Target, a BRCT domain-containing protein: MIVGVQGTSSFDDYKVFLRAMGVALSGMPENDEYFYIYSAGPAKVNAMVMEFVNVSEKGMKSRGKKIKMYKVAPSWIAENFSEINYFAFLSKPSESNSKLVSEAQLNNVEVGIFKY

Starting design, an 85-residue minibinder: SRRERLKAFLSKIKSTFLDLMWELLKNAPLATLRDIRADEQRVGARTADDTDPGSDNSPADRKFARKFAKFLGSLIAYREREGAQ

Backbone model:
Amino acid sequence: MIVGVQGTSSFDDYKVFLRAMGVALSGMPENDEYFYIYSAGPAKVNAMVMEFVNVSEKGMKSRGKKIKMYKVAPSWIAENFSEINYFAFLSKPSESNSKLVSEAQLNNVEVGIFKY
Amino acid sequence: SRRERLKAFLSKIKSTFLDLMWELLKNAPLATLRDIRADEQRVGARTADDTDPGSDNSPADRKFARKFAKFLGSLIAYREREGAQ
């Protein structure tokens, strides 16, 4: 399963981030062998993804599965919608969605919008 | 025994997600677990017509939140039982 993640510079709620990861994992087929997260930042969101991957790596490996993080530019997400199974966008309630949200929807990528 | 109670709790974990949540949260403070559970209960209790501005309120989000809240309730109960010793 390939997951794209983007947040805003103001997003800092780790509990909401965990909900996003939980929703993404709920969509993972049981026979899928990998859960790869392509994080388009910003730095706080990349740090949350890295911590989640680090804590989760041993548990995934014990089940014969891989979890990895890849840091990417937002343009990588836009160029690779055909590879992305789920896109999570993380922001404050008062912020507009990024262009990637509507672009992902137009490309039939499942999108989760997580505002706290 | 403590080991048998742990094994019984772990036997209830039936998904990759819940296994990861056990590893992530098993030693978190009880106050943190209760806070997360309260948020998940709120999301899981939403109806299809219930919206926050700009928030996704999909059936998948609500179903996940209810499942996670149930797991957190079980984890809190397990942690309280072991901590009462």
């Amino acid at each position: 399963m390939i997951v794209g993640v983007q947040g805003t510079s103001s997003f800092d709620d780790y509990k909401v981030f965990l909900r996003a990861m939980g929703v993404a994992l709920s969509g993972m087929p049981e026979n899928d062998e990998y859960f790869y997260i392509y994080s388009a930042g910003p730095a706080k969101v990349n740090a949350m993804v890295m911590e989640f991957v680090n804590v989760s790596e041993k548990g995934m490996k014990s089940r014969g599965k891989k979890i990895k993080m890849y840091k990417v530019a937002p343009s990588w997400i836009a160029e690779n919608f055909s590879e992305i199974n789920y896109f999570a966008f993380l922001s404050k309630p008062s912020e507009s969605n990024s262009k990637l949200v509507s672009e992902a929807q137009l490309n039939n990528v499942e999108v989760g919008i997580f505002k706290y | 025994s403590r080991r048998e109670r742990l094994k019984a709790f772990l036997s209830k974990i039936k998904s990759t997600f819940l296994d990861l949540m056990w590893e992530l949260l098993k030693n978190a403070p009880l106050a943190t677990l209760r806070d997360i559970r309260a948020d998940e209960q709120r999301v899981g209790a939403r109806t299809a017509d219930d919206t926050d501005p700009g928030s996704d309120n999909s059936p998948a989000d609500r179903k996940f939140a209810r499942k996670f809240a149930k797991f957190l309730g079980s984890l809190i109960a397990y942690r309280e039982r072991e901590g009462a010793q």

The site was a largely helical surface of the target, combining nonpolar residues (Leu18, Val23, Leu25, Phe52, Val55 and Met60) with the basic Lys15, Arg19 and Arg63. The binder met it with helices 2, 3 and 4, while a loop reached the target strand containing Ile113. Structures and outcomes alike were computed, and nothing was measured. Each trial mutated the baseline, meaning the best binder design so far.

## Trial 1

Pro53 to Trp with Phe64 to Ala was predicted to impair binding. Pro53, in a loop, had made no steady contact, whereas Phe64 on helix 4 had covered target Arg19, Gly22 and Val23. The variant could not be placed reliably. Losing the ring was a plausible cause, but the mutations were not separated.

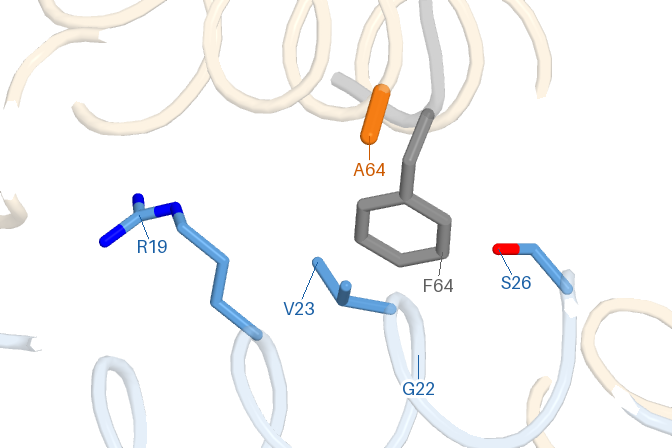
Phe64 to Ala, with the old side chain gray, the new one orange, and target Arg19, Gly22, Val23 and Ser26 blue. These views use one predicted model apiece and draw its polar contacts as dashes; the discussion ignores those that don't recur across predictions.

## Trial 2

Val43 to Glu, on helix 3, was computed to be neutral. Valine had only grazed target Arg19, while glutamate lay against it and hydrogen-bonded to target Tyr116. Other contacts formed too, but binder Leu24 left target Leu18, and the mutation was not kept.

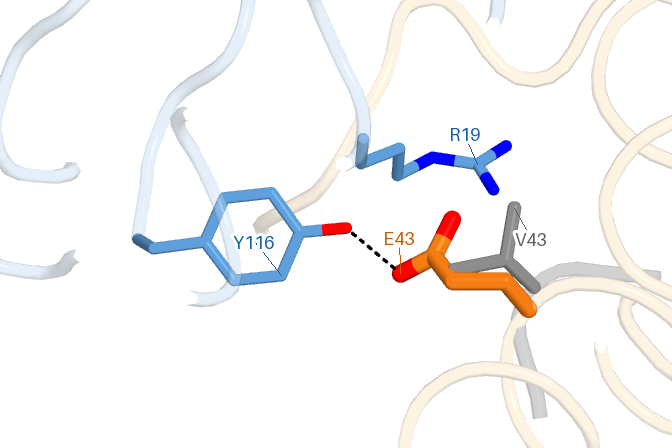
Val43 to Glu beside target Arg19 and Tyr116.

## Trial 3

Glu23 to His with Asp56 to Glu was predicted to be harmless, without improving on the baseline. Position 23 on helix 2 stayed at the fringe of the site near target Val55, and the longer acid at loop position 56 loosened the contact with target Ile113.

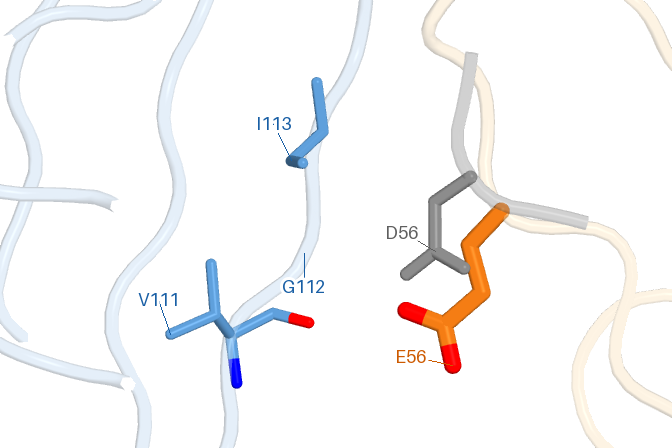
Asp56 to Glu beside target Val111, Gly112 and Ile113.

## Trial 4

Glu23 to Tyr with Asp35 to Glu was expected neither to help nor to hurt. Both original side chains had made only glancing contact. Tyr23 rested on target Gly59, and Glu35 on helix 3 formed a salt bridge with target Lys15, yet these additions brought no advantage and were set aside.

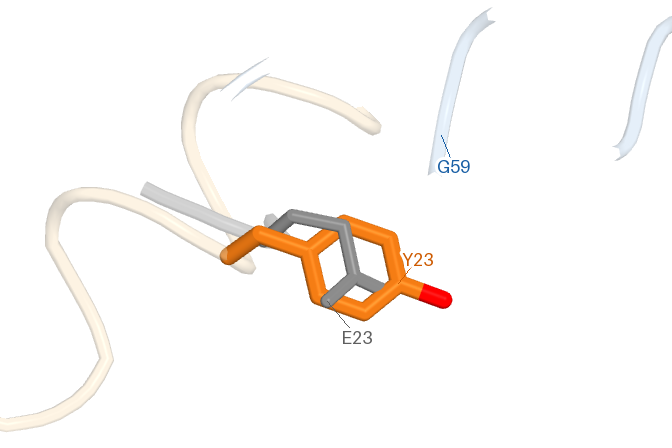
Glu23 to Tyr beside target Gly59.

## Trial 5

Phe17 to His was computed to be unfavorable. The phenyl ring on helix 2 had lain against target Gly22 and Leu25, and with the smaller, more polar imidazole no dependable complex emerged. This baseline may have relied on that nonpolar packing.

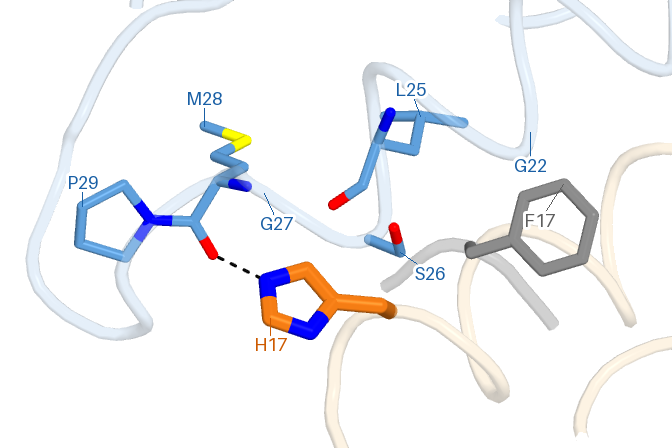
Phe17 to His near target Gly22, Leu25 and Ser26.

## Trial 6

Asp39 to Ser with Asp61 to Arg was predicted to be harmful. Asp39 on helix 3 had paired with target Lys15, and Asp61 on helix 4 had brushed target Val23 and Phe114. The variant's placement was uncertain. Removing two acids and adding a base probably suited this basic surface poorly, though neither mutation was tested alone.

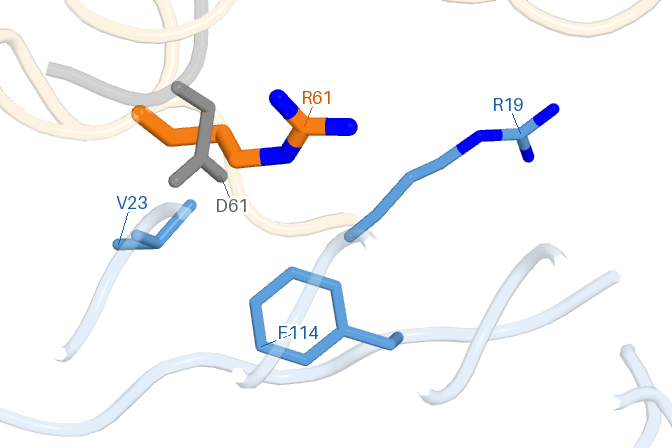
Asp61 to Arg near target Arg19, Val23 and Phe114.

## Trial 7

Leu24 to Gln with Asp61 to Thr was predicted to improve binding greatly, and both entered the baseline. On helix 2, Gln24 kept leucine's contact with target Val55 but not with Leu18. Thr61 settled against target Val23, plausibly a better neighbor for its methyl group than for a carboxylate. Binder Met21 and Val43 gained packing against target Phe52 and Arg19, respectively, and binder Asp56 shifted its packing from target Ile113 to Phe114. The gain could not be assigned to either mutation.

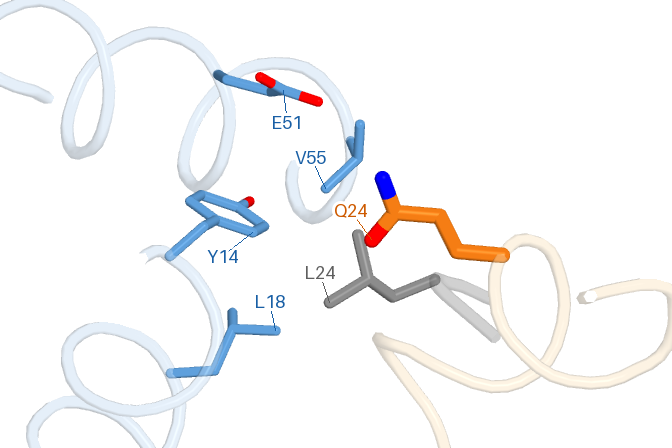
Leu24 to Gln among target Tyr14, Leu18, Glu51 and Val55.

## Trial 8

Phe17 to His with Glu40 to Trp was far inferior by the score. Phe17 had contacted target Leu18, Gly22, Leu25 and Phe52, and Glu40 on helix 3 had formed a salt bridge with target Arg19. With both replaced, the model found no convincing arrangement.

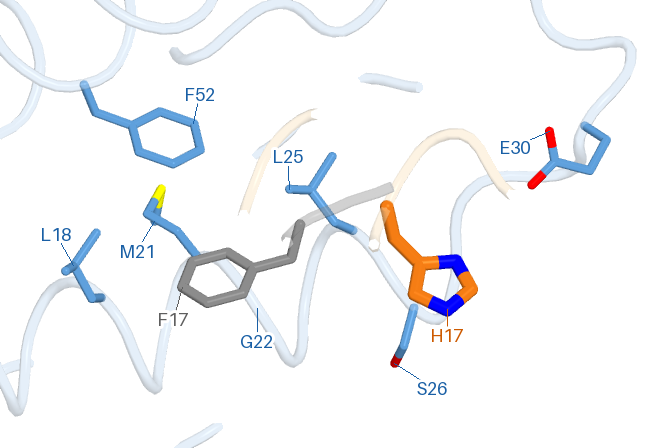
Phe17 to His among target Leu18, Gly22, Leu25 and Phe52.

## Trial 9

Leu20 to Trp with Glu40 to Tyr was expected to hurt severely. Leu20 on helix 2 had fitted against target Ser56, Gly59 and Met60, where tryptophan may have been too bulky, and tyrosine could not supply a countercharge for target Arg19. No reliable complex was available to distinguish these explanations.

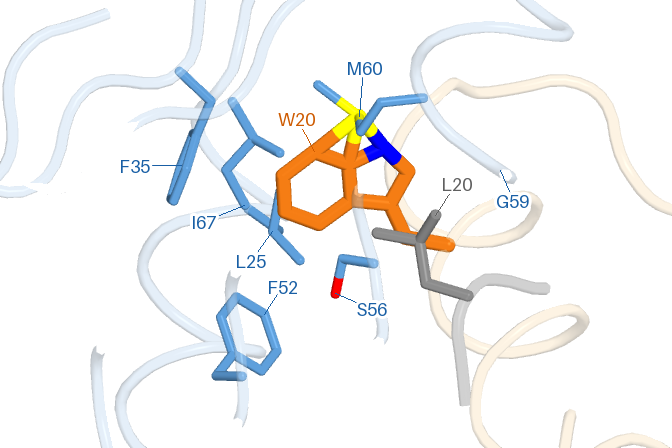
Leu20 to Trp among target Leu25, Phe52, Ser56, Gly59 and Met60.

## Trial 10

Glu40 to Trp alone was computed to be highly unfavorable. The binder again lacked a well-defined position, so this mutation was sufficient for a loss like that in trial 8. The likely cause was removal of the salt bridge to target Arg19, perhaps compounded by bulk.

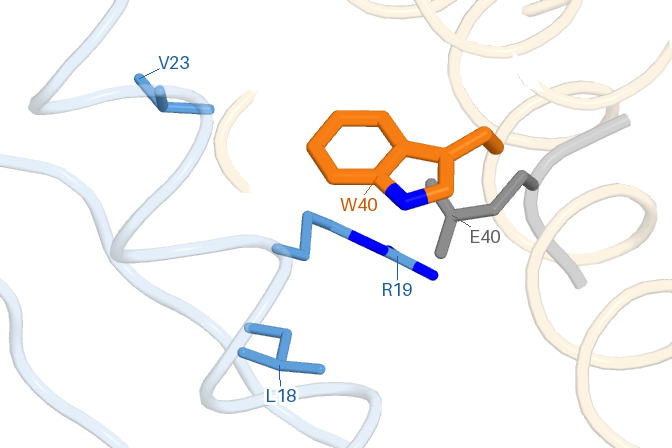
Glu40 to Trp near target Leu18, Arg19 and Val23.

## Trial 11

Asp19 to Glu, on helix 2, was predicted to be harmless but was not adopted. The longer side chain lost its packing against target Arg63 while preserving the salt bridge, suggesting that either acid could serve.

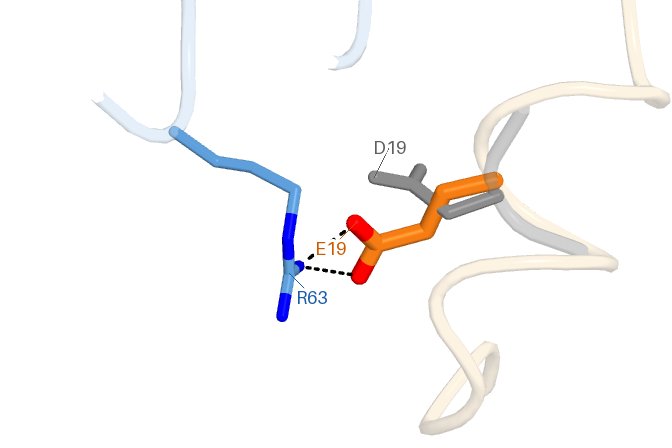
Asp19 to Glu beside target Arg63.

## Trial 12

Asp56 to Gly was equivalent to the baseline by the score and was not retained. Aspartate had hydrogen-bonded to the backbone of target Ile113 through both its main chain and side chain, and had leaned on Phe114. Glycine only skimmed Ile113, and binder Thr61 lost target Val23, so these contacts appeared dispensable.

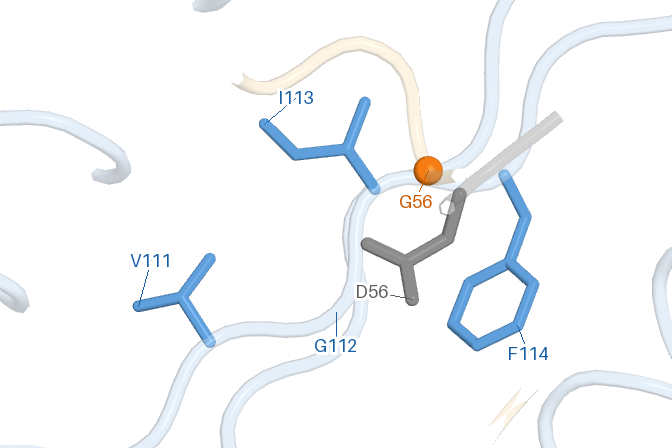
Asp56 to Gly beside target Val111, Gly112, Ile113 and Phe114.

## Trial 13

Asp56 to His was computed to be neutral, leaving the baseline unchanged. Histidine replaced the hydrogen bonds with packing against target Ile113, and binder Thr61 again lost target Val23. This loop position seemed tolerant of both size and charge.

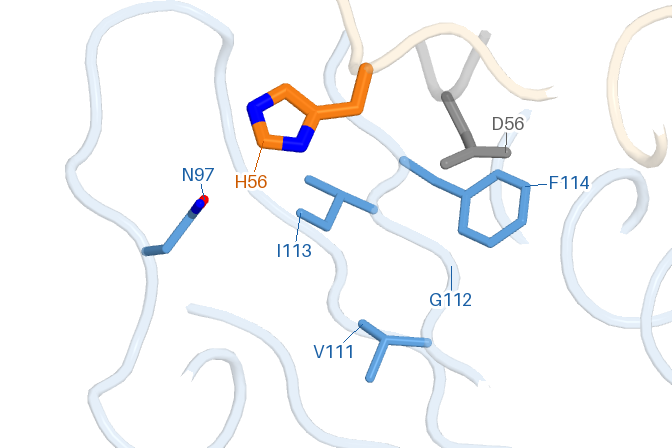
Asp56 to His near target Asn97, Ile113 and Phe114.

## Trial 14

Leu20 to Val was far superior by the score and was carried forward. Valine retained target Ser56 and Met60, gave up Gly59 and gained Leu25 and Phe52. Binder Thr16 reached target Met60, and the backbone of binder Ile13 hydrogen-bonded to target Arg63. Binder Phe17 exchanged target Leu18 and Gly22 for Ser26, while binder Met21 left Phe52. The shorter side chain apparently let helix 2 seat differently, consistent with tryptophan being too large here.

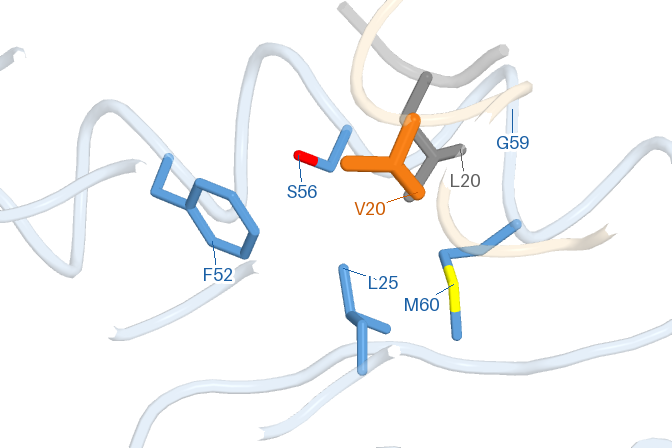
Leu20 to Val among target Leu25, Phe52, Ser56, Gly59 and Met60.

## Trial 15

Phe64 to Glu was predicted to impair binding sharply. Glutamate still touched target Gly22 and Val23 and added Ser26, but it lost Arg19 despite their opposite charges. This patch probably favored a broad nonpolar face over a carboxylate, which is costly to remove from water.

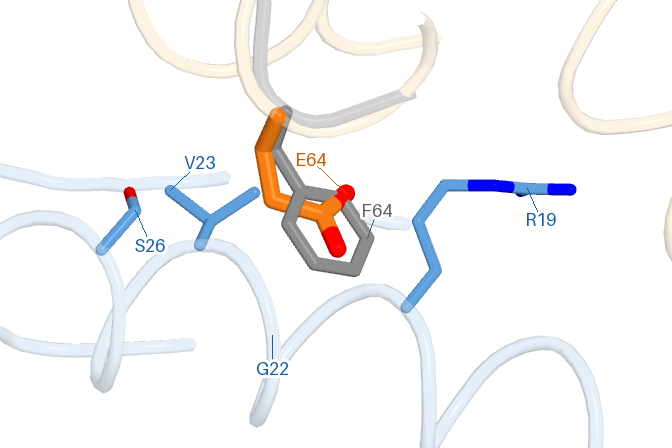
Phe64 to Glu against target Arg19, Gly22, Val23 and Ser26.

## Trial 16

Phe17 to Glu was predicted to be helpful and joined the baseline. Both side chains lay against target Leu25 and Ser26, so the contacts did not explain the gain. Histidine had been unfavorable here, but before Val20 changed the surroundings of position 17, which may have made the phenyl ring unnecessary.

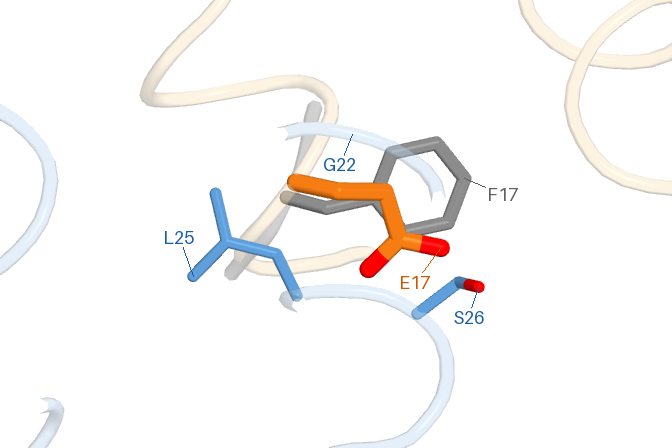
Phe17 to Glu near target Gly22, Leu25 and Ser26.

## Trial 17

Glu40 to Leu with Phe64 to Leu was computed to be strongly unfavorable. Both original residues had contacted target Arg19, and the variant could not be positioned with confidence. Leucine offered neither the charge nor the aromatic face, although the share of each loss remained unresolved.

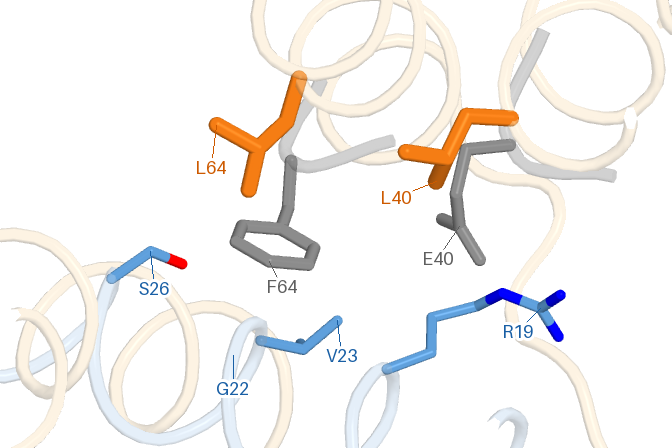
Glu40 to Leu and Phe64 to Leu, laid onto the earlier design's pose, with target Arg19, Gly22, Val23 and Ser26.

## The best design and the target's preferences

The best design combined Phe17 to Glu, Leu20 to Val, Leu24 to Gln and Asp61 to Thr, and was predicted to bind far better than the start.

Its sequence was: SRRERLKAFLSKIKSTELDVMWEQLKNAPLATLRDIRADEQRVGARTADDTDPGSDNSPATRKFARKFAKFLGSLIAYREREGAQ

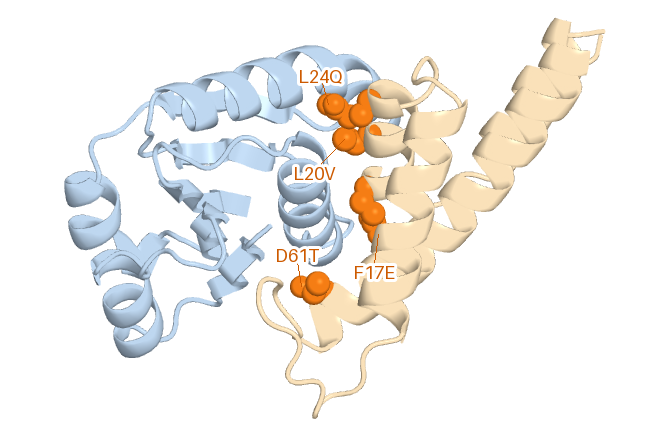
The final complex, with the target pale blue, the binder pale orange and the side chains that differ from the start as orange spheres.

On binder helix 2, the predictions favored a compact nonpolar residue at position 20, facing target Leu25, Phe52, Ser56 and Met60. Glutamate was favored at position 17 with Val20 in place, and either acid at position 19 paired with target Arg63. Binder Gln24 and Thr61 were favored as a pair: in the final model the glutamine hydrogen-bonded to target Tyr14, Ser56 and the Phe52 backbone, while the threonine rested on target Val23. Binder positions 23, 35, 43 and 56 tolerated the substitutions tried, without benefit.

Around target Arg19, the predictions favored keeping an acid at binder position 40 for the salt bridge and an aromatic ring at position 64, extending over target Gly22 and Val23. They argued against tryptophan at 40, glutamate at 64 and, at least in the starting design, histidine at 17. Other uncharged residues at 40, smaller side chains at 64, a bulky ring at 20 and added positive charge at 61 also appeared best avoided, though that evidence came only from paired mutations.